The target is a bacterial STAS domain-containing protein.

Target sequence: MADFDLKVTENDGVILVTTNGYLNNYGGEQVASLCLQKISEGKRKFLLNLANTDMVNSIGVSILIEVIEELQGTSGTIAFCNLAPIVEKTFNIMGISKYAKIYANEEEAMAGLA

Starting nanobody sequence: EVKLVESGGGLVQPGGSLRLSCAASGSISNILLMGWYRQTPGKQRDLVADIARSGYIIYGDSVKGRFTISRDNTKNTVYLQMNSLKPEDTAVYYCYGFISSRGSYWGQGTQVTVSS

Structure prediction before any mutation:
Amino acid sequence: MADFDLKVTENDGVILVTTNGYLNNYGGEQVASLCLQKISEGKRKFLLNLANTDMVNSIGVSILIEVIEELQGTSGTIAFCNLAPIVEKTFNIMGISKYAKIYANEEEAMAGLA
Amino acid sequence: EVKLVESGGGLVQPGGSLRLSCAASGSISNILLMGWYRQTPGKQRDLVADIARSGYIIYGDSVKGRFTISRDNTKNTVYLQMNSLKPEDTAVYYCYGFISSRGSYWGQGTQVTVSS
């Protein structure tokens, strides 16, 4: 079993999801479950901090795209921060930057989401 | 066309048990999440439990230890075993599905009433 977990906190109206581990199908499904729960609770601003995720695959990223599309249907927003170079490259290839902003760090991301 | 069909609701005494089931009909086999939310009048729908295709499970805090969710991917069916029911569990329970490339789907809701 690939190790993956996440922590969810809320700061200034933003749902901060901090991931740890390989963002594959299993990791993507965990993110989707928590994000969709928060969307059902009326939350609309999300930040994914990937500082401790140094590997993703196309299946995990595809699941993220599906969540982003669901959030856009509610006029919500999502951003990413602390992407390793290979992760950022994968996100760009798969088109995430069309849907979500990528920030260097959590501080810049929180300022941009305000 | 995708439909979520719920069954198993009803009236039960405090301390009792109920089992809900929900089947997804249609030619859909890629359901990422299936689960249950509940709603009382005047409140938002709250997560009761959901289960991912991979088996990852989330429970709402108020039901942990009392409710058990399970899923049969070959039948596209999700089950909720509700034990040690309390009056506070009284609500309309909605089946939920998040389907790849299609988004979120909701069942019609089934009433669960816990009353002496």

All structures and outcomes here come from comparing computed predictions, and none from measurement.

If Ser100Ala were the only change to the starting nanobody, would binding remain the same? No, it is predicted to decrease. Ser100, in the binder's CDR3 loop, hydrogen-bonds to the target's Glu66. Alanine lacks the hydroxyl for that bond, which may be why this design has no reliable pose. The starting sequence remains the parent, the best design so far, on which the next is built.

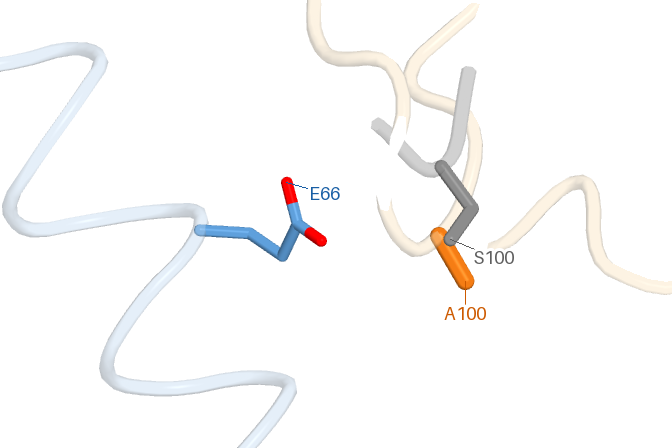
Ser100Ala beside Glu66, with the old side chain in gray, the new one in orange and the target in blue. Each close-up shows one of several predicted models, with close polar atoms joined by dashes; the text goes by what most predictions agree on, which may be fewer bonds.

Should Ser104Asn go into affinity maturation? No, it is expected to undermine binding. Ser104, also in CDR3, hydrogen-bonds to target Glu70, and with asparagine the binder's placement becomes uncertain. Asparagine can donate hydrogen bonds too, but its longer side chain probably has the wrong reach.

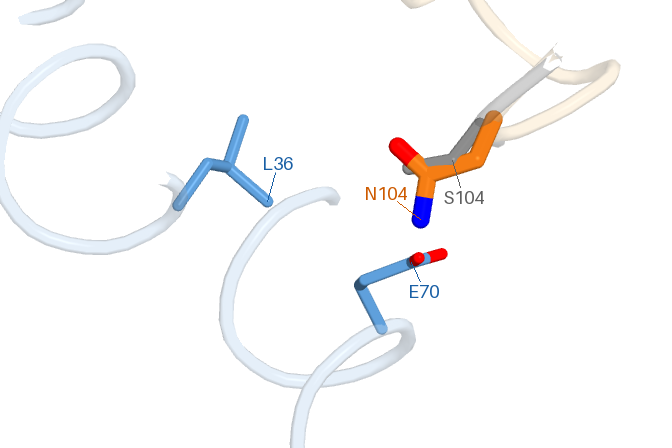
Ser104Asn laid onto the parent's pose, near target Leu36 and Glu70.

Does the design combining Tyr56Gly, Ile99Leu and Ser104Pro improve binding? No, it is a large predicted regression. In the parent, CDR2's Tyr56 rests against target Tyr26 and Gln30, while CDR3's Ile99 has no lasting contact. Proline cannot reproduce Ser104's bond to target Glu70, making it a plausible culprit, but with three substitutions and no trustworthy pose, the blame cannot be assigned.

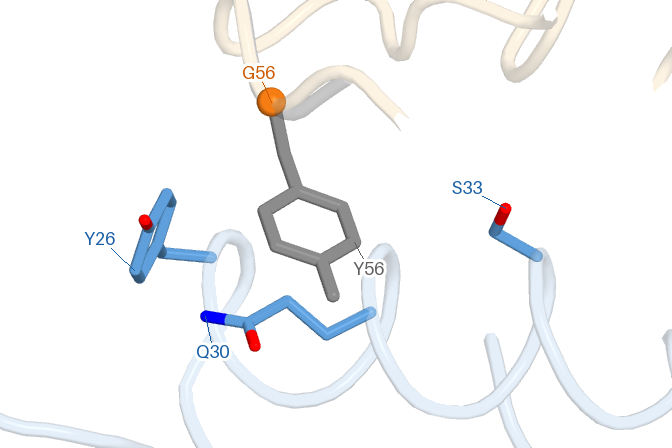
Tyr56Gly laid onto the parent's pose, with target Tyr26, Gln30 and Ser33.

Does Leu33Glu lose or gain affinity relative to the parent? It loses a great deal of predicted affinity. The binder's Leu33, in CDR1, lies against the target's Ser33, and the glutamate design finds no clear placement. Burying a charge is costly, and the target's nearby Glu29 may also repel it.

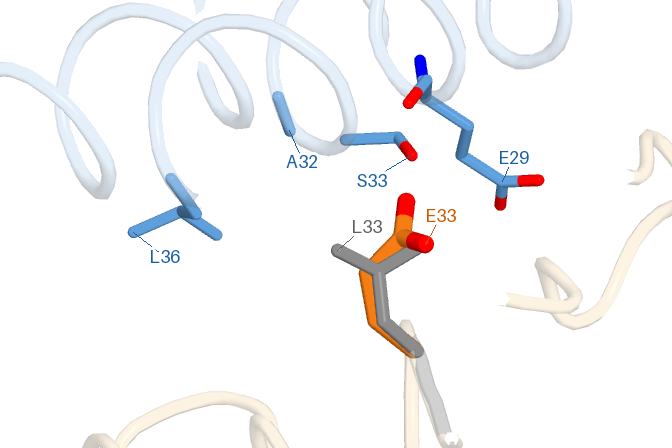
Leu33Glu overlaid on the parent's pose, among target Glu29, Ala32, Ser33 and Leu36.

Would binding stay the same with Leu32Ile alone? No, it is predicted to increase. This CDR1 leucine only grazes target Glu29 and Glu66, whereas isoleucine settles against target Ile63 and Glu66. Branching closer to the backbone seems to fit this helix better. Binder Arg53 loses its salt bridge to target Glu29, yet the design still becomes the new parent.

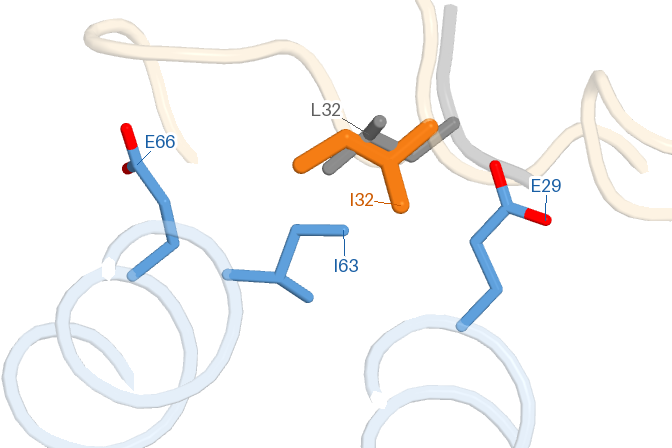
Leu32Ile with target Glu29, Ile63 and Glu66.

Is Gly103Thr worth taking forward? No, it sharply weakens modelled binding. Gly103 in CDR3 just brushes target Glu70, and threonine leaves the complex poorly defined. The loop may need glycine's small size or the unusual backbone angles it permits.

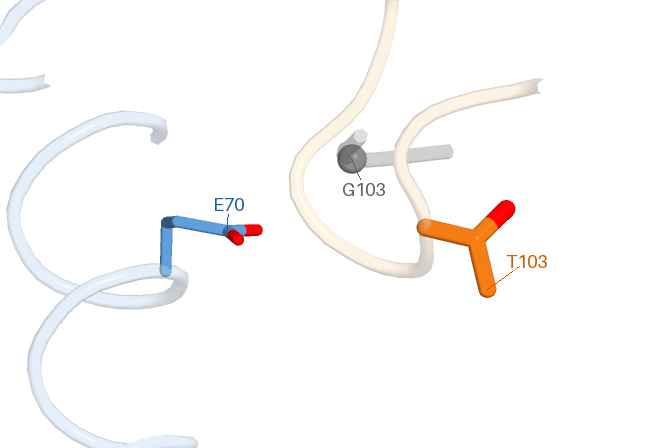
Gly103Thr next to target Glu70.

Is Ser104Tyr an improvement on the parent? No, predicted binding is far worse. Tyrosine keeps a hydroxyl but carries it at the end of a large ring, probably too far out to replace serine's bond to target Glu70. No dependable pose shows where the ring would go.

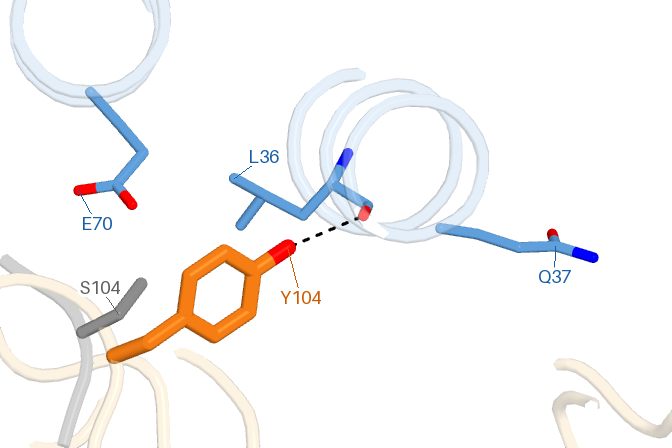
Ser104Tyr with target Leu36, Gln37 and Glu70.

Which way does Ile32Arg move affinity? Computed affinity falls steeply. Arginine might seem a natural partner for the target's glutamates, but it replaces the isoleucine that fits against target Ile63 and Glu66, and no convincing arrangement emerges. Compact hydrophobic shape appears to matter more here than opposite charge.

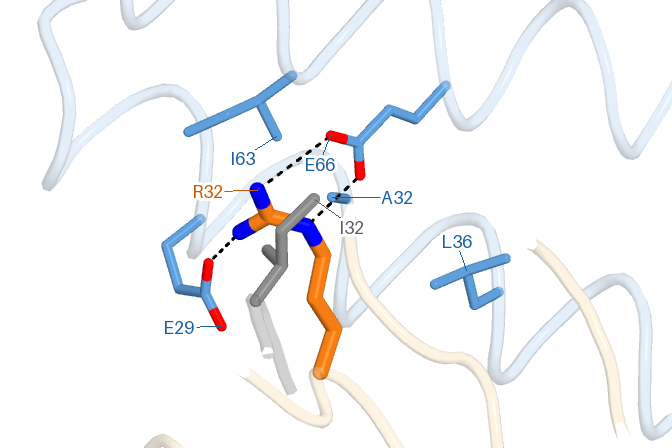
Ile32Arg among target Glu29, Ala32, Leu36, Ile63 and Glu66.

If Gly103Tyr were the only difference from the parent, would binding hold steady? No, it is expected to drop greatly. Glycine's light touch on target Glu70 gives way to an uncertain pose. Threonine and tyrosine have very different shapes yet fare alike, suggesting that this position has little tolerance for a side chain.

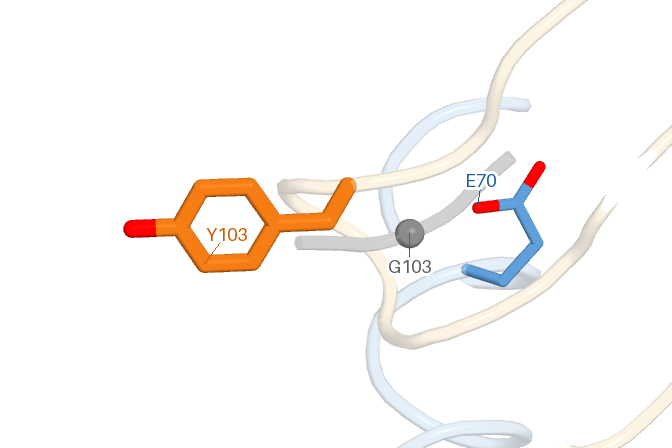
Gly103Tyr beside target Glu70.

Does Ser54Ile belong in affinity maturation? No, it is predicted to undermine binding severely. Ser54 in CDR2 hydrogen-bonds to target Glu29. Isoleucine would offer that carboxylate a bulky hydrocarbon in place of a hydroxyl, a likely reason the binder can no longer be placed with confidence.

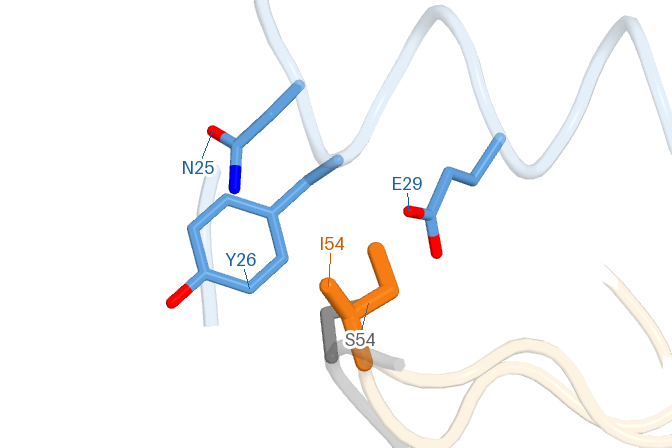
Ser54Ile with target Asn25, Tyr26 and Glu29.

Does Phe98Tyr improve binding to the target? No, the prediction is a major regression. Phe98 in CDR3 nestles among target Leu36, Glu66, Val67 and Glu70. Tyrosine adds only a hydroxyl, but a snug, partly hydrophobic site may have neither room nor a partner for it. The new contacts are too uncertain to confirm this.

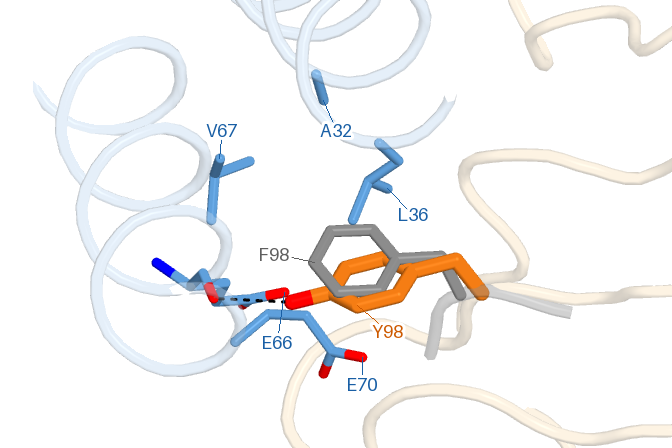
Phe98Tyr among target Ala32, Leu36, Glu66, Val67 and Glu70.

Do Arg53Lys and Ser54Ala together gain or lose affinity? They lose heavily in the prediction. In this parent, CDR2's Arg53 hardly reaches target Glu29, while Ser54 hydrogen-bonds to it, and the new design has no settled pose. The missing hydroxyl is a reasonable suspect given Ser54Ile, though neither of these substitutions is tested alone.

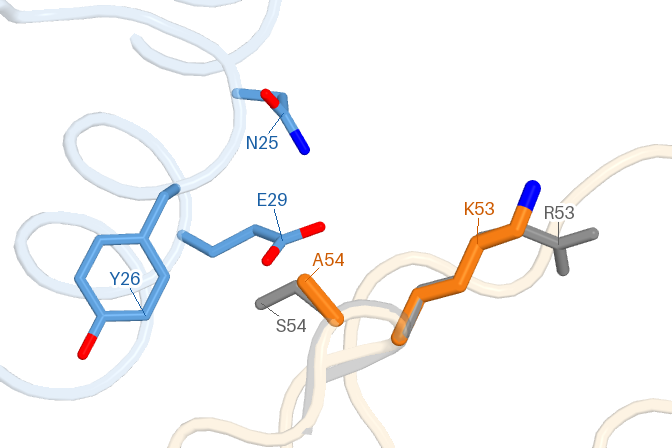
Arg53Lys and Ser54Ala laid onto the parent's pose, near target Asn25, Tyr26 and Glu29.

With Ile32 now in the parent, would Ser104Asn leave binding unchanged? No, predicted binding decreases, this time by a wide margin. Replacing the serine that bonds to target Glu70 again leaves the placement in doubt. Every replacement tried here is consistent with a need for a short hydrogen-bond donor.

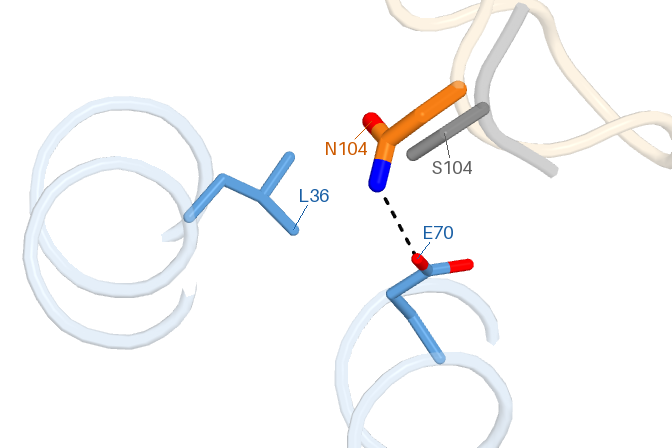
Ser104Asn with target Leu36 and Glu70.

Should Ile58Ser and Ser101Gly go forward together? Yes, they give a large boost to predicted binding, and this design becomes the parent. In CDR2, Ile58 leans on target Ser33, whereas the new serine hydrogen-bonds to it. In CDR3, position 101 bonds to target Glu66 through its backbone, so glycine keeps that link.

The binder's framework also engages further: Tyr37 now presses against target Gln37, and Arg45 gains a backbone hydrogen bond to target Ser40. Smaller side chains may let the binder sit closer, but neither substitution can claim the credit alone.

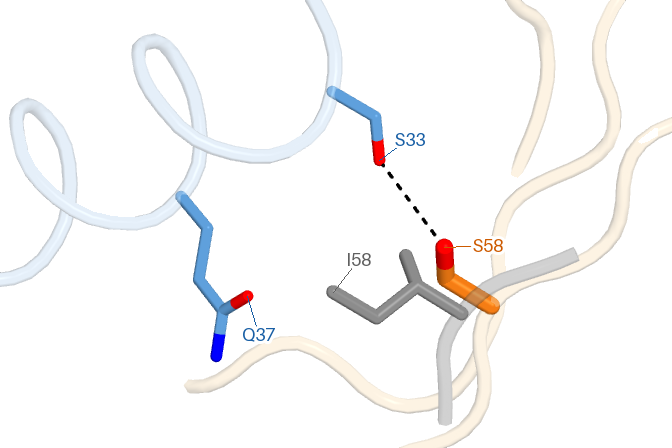
Ile58Ser with target Ser33 and Gln37.

Does pairing Ser54Arg with Tyr56Ala make a better binder? No, modelled binding is much worse. In the parent, Ser54 holds target Glu29 through both backbone and side chain, and Tyr56 lies against target Tyr26 and Gln30. Neither replacement keeps a stable contact. The binder shifts, pulling its Leu33 off target Ala32 and Ser33 and its Tyr37 off target Gln37, which suggests that this part of CDR2 helps position the rest.

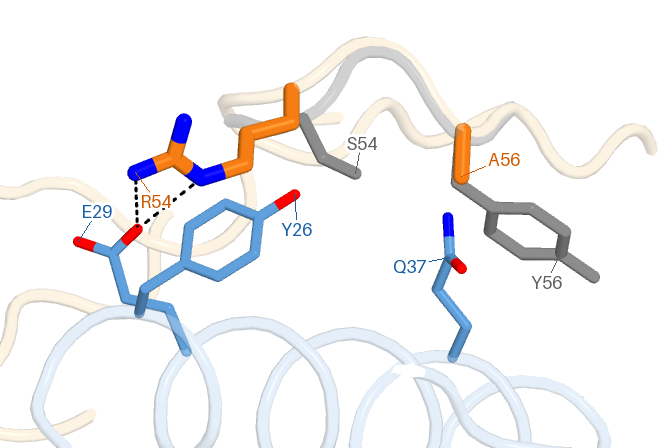
Ser54Arg and Tyr56Ala with target Tyr26, Glu29 and Gln37, the parent laid onto the new pose.

Is affinity lost or gained with Asn30Ser, Met34Phe and Tyr96Ile? Predicted affinity rises, and all three pass into the parent. The contacts do not explain why. CDR1 positions 30 and 34 make no consistent contact before or after, and Ile96 in CDR3 gives up the tyrosine's contact with target Leu36. Binder Ser58 also loses its hydrogen bond to target Ser33. Better internal support for the loops is one possibility.

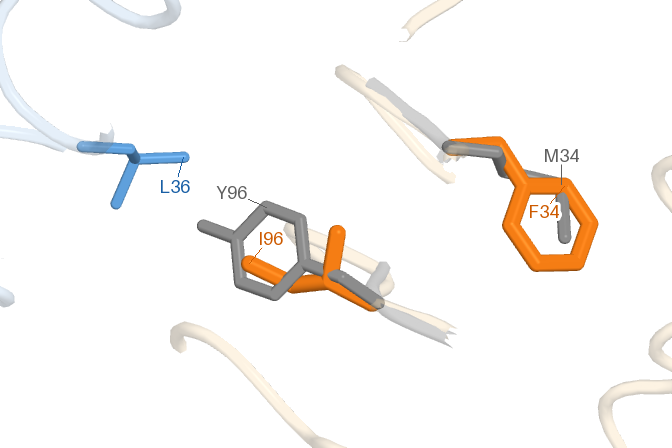
Tyr96Ile and Met34Phe, shown with target Leu36.

If Tyr56Ser were the only change, would binding remain the same? Yes, it is predicted to stay about level, so the parent keeps its tyrosine. Tyr56 touches target Gln30, while serine touches target Tyr26 instead, and binder Ile32 picks up contact with target Ile63. The ring seems dispensable here, hinting that the earlier losses involving Tyr56 owe more to the accompanying substitutions.

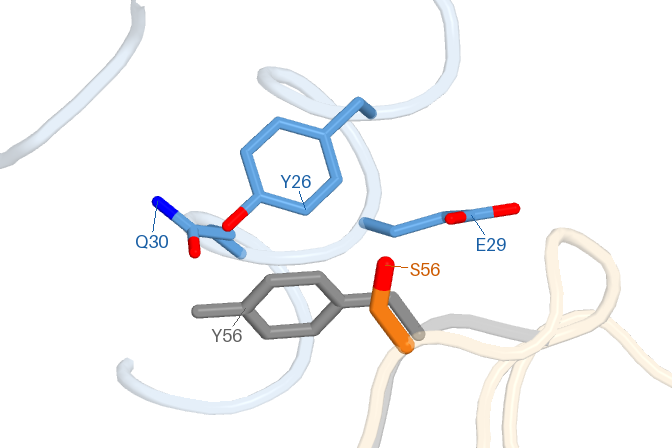
Tyr56Ser with target Tyr26, Glu29 and Gln30.

Should Ser58Thr go into affinity maturation? It is optional, since computed binding is essentially unaffected, and the parent stays as it is. Ser58 by now only skims target Ser33, and threonine makes similarly faint contact with target Ser33 and Gln37. There appears to be room for an extra methyl group, but little to gain from it.

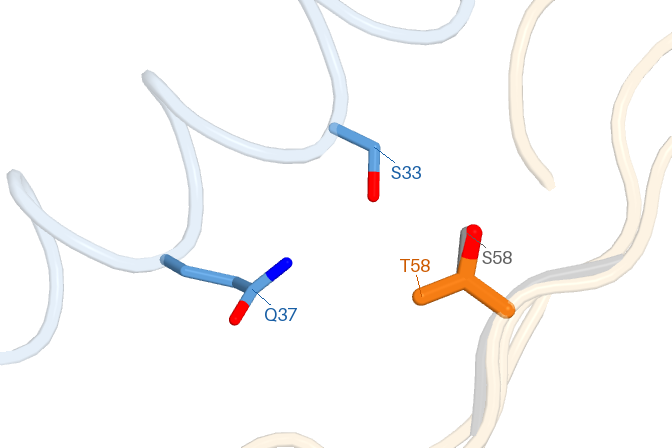
Ser58Thr beside target Ser33 and Gln37.

The best design overall carries Asn30Ser, Leu32Ile, Met34Phe, Ile58Ser, Tyr96Ile and Ser101Gly. It is predicted to bind far better than the starting nanobody, with a confidently modelled interface.

Final sequence: EVKLVESGGGLVQPGGSLRLSCAASGSISSIILFGWYRQTPGKQRDLVADIARSGYISYGDSVKGRFTISRDNTKNTVYLQMNSLKPEDTAVYYCIGFISGRGSYWGQGTQVTVSS

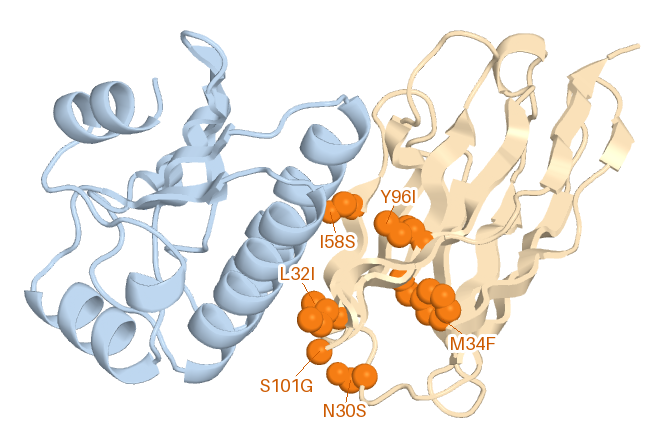
The whole final complex, with the target in pale blue, the binder in pale orange and the side chains that differ from the start as orange spheres.

For this helical, glutamate-rich surface, the predictions favor small hydrogen-bond donors around a close-fitting hydrophobic center. The binder's Ser54, Ser100 and Ser104 meet target Glu29, Glu66 and Glu70 respectively, helped by a backbone bond from binder Gly101. In the center, they favor phenylalanine at binder position 98, against target Ala32, Leu36 and Val67, with isoleucine at binder position 32 and leucine at 33. Binder Asp50 bonds to target Ser33, and framework residues Tyr37, Arg45 and Leu47 meet target Gln37 and Ser40, though substitutions at these binder positions are untested.

The predictions also favor keeping the binder's Gly103 and pairing a small polar residue at 58 with glycine at 101, while position 56 accepts tyrosine or serine. They disfavor charge at 32 or 33, an added hydroxyl on Phe98, and replacing any of the three serines that bond to the target's glutamates.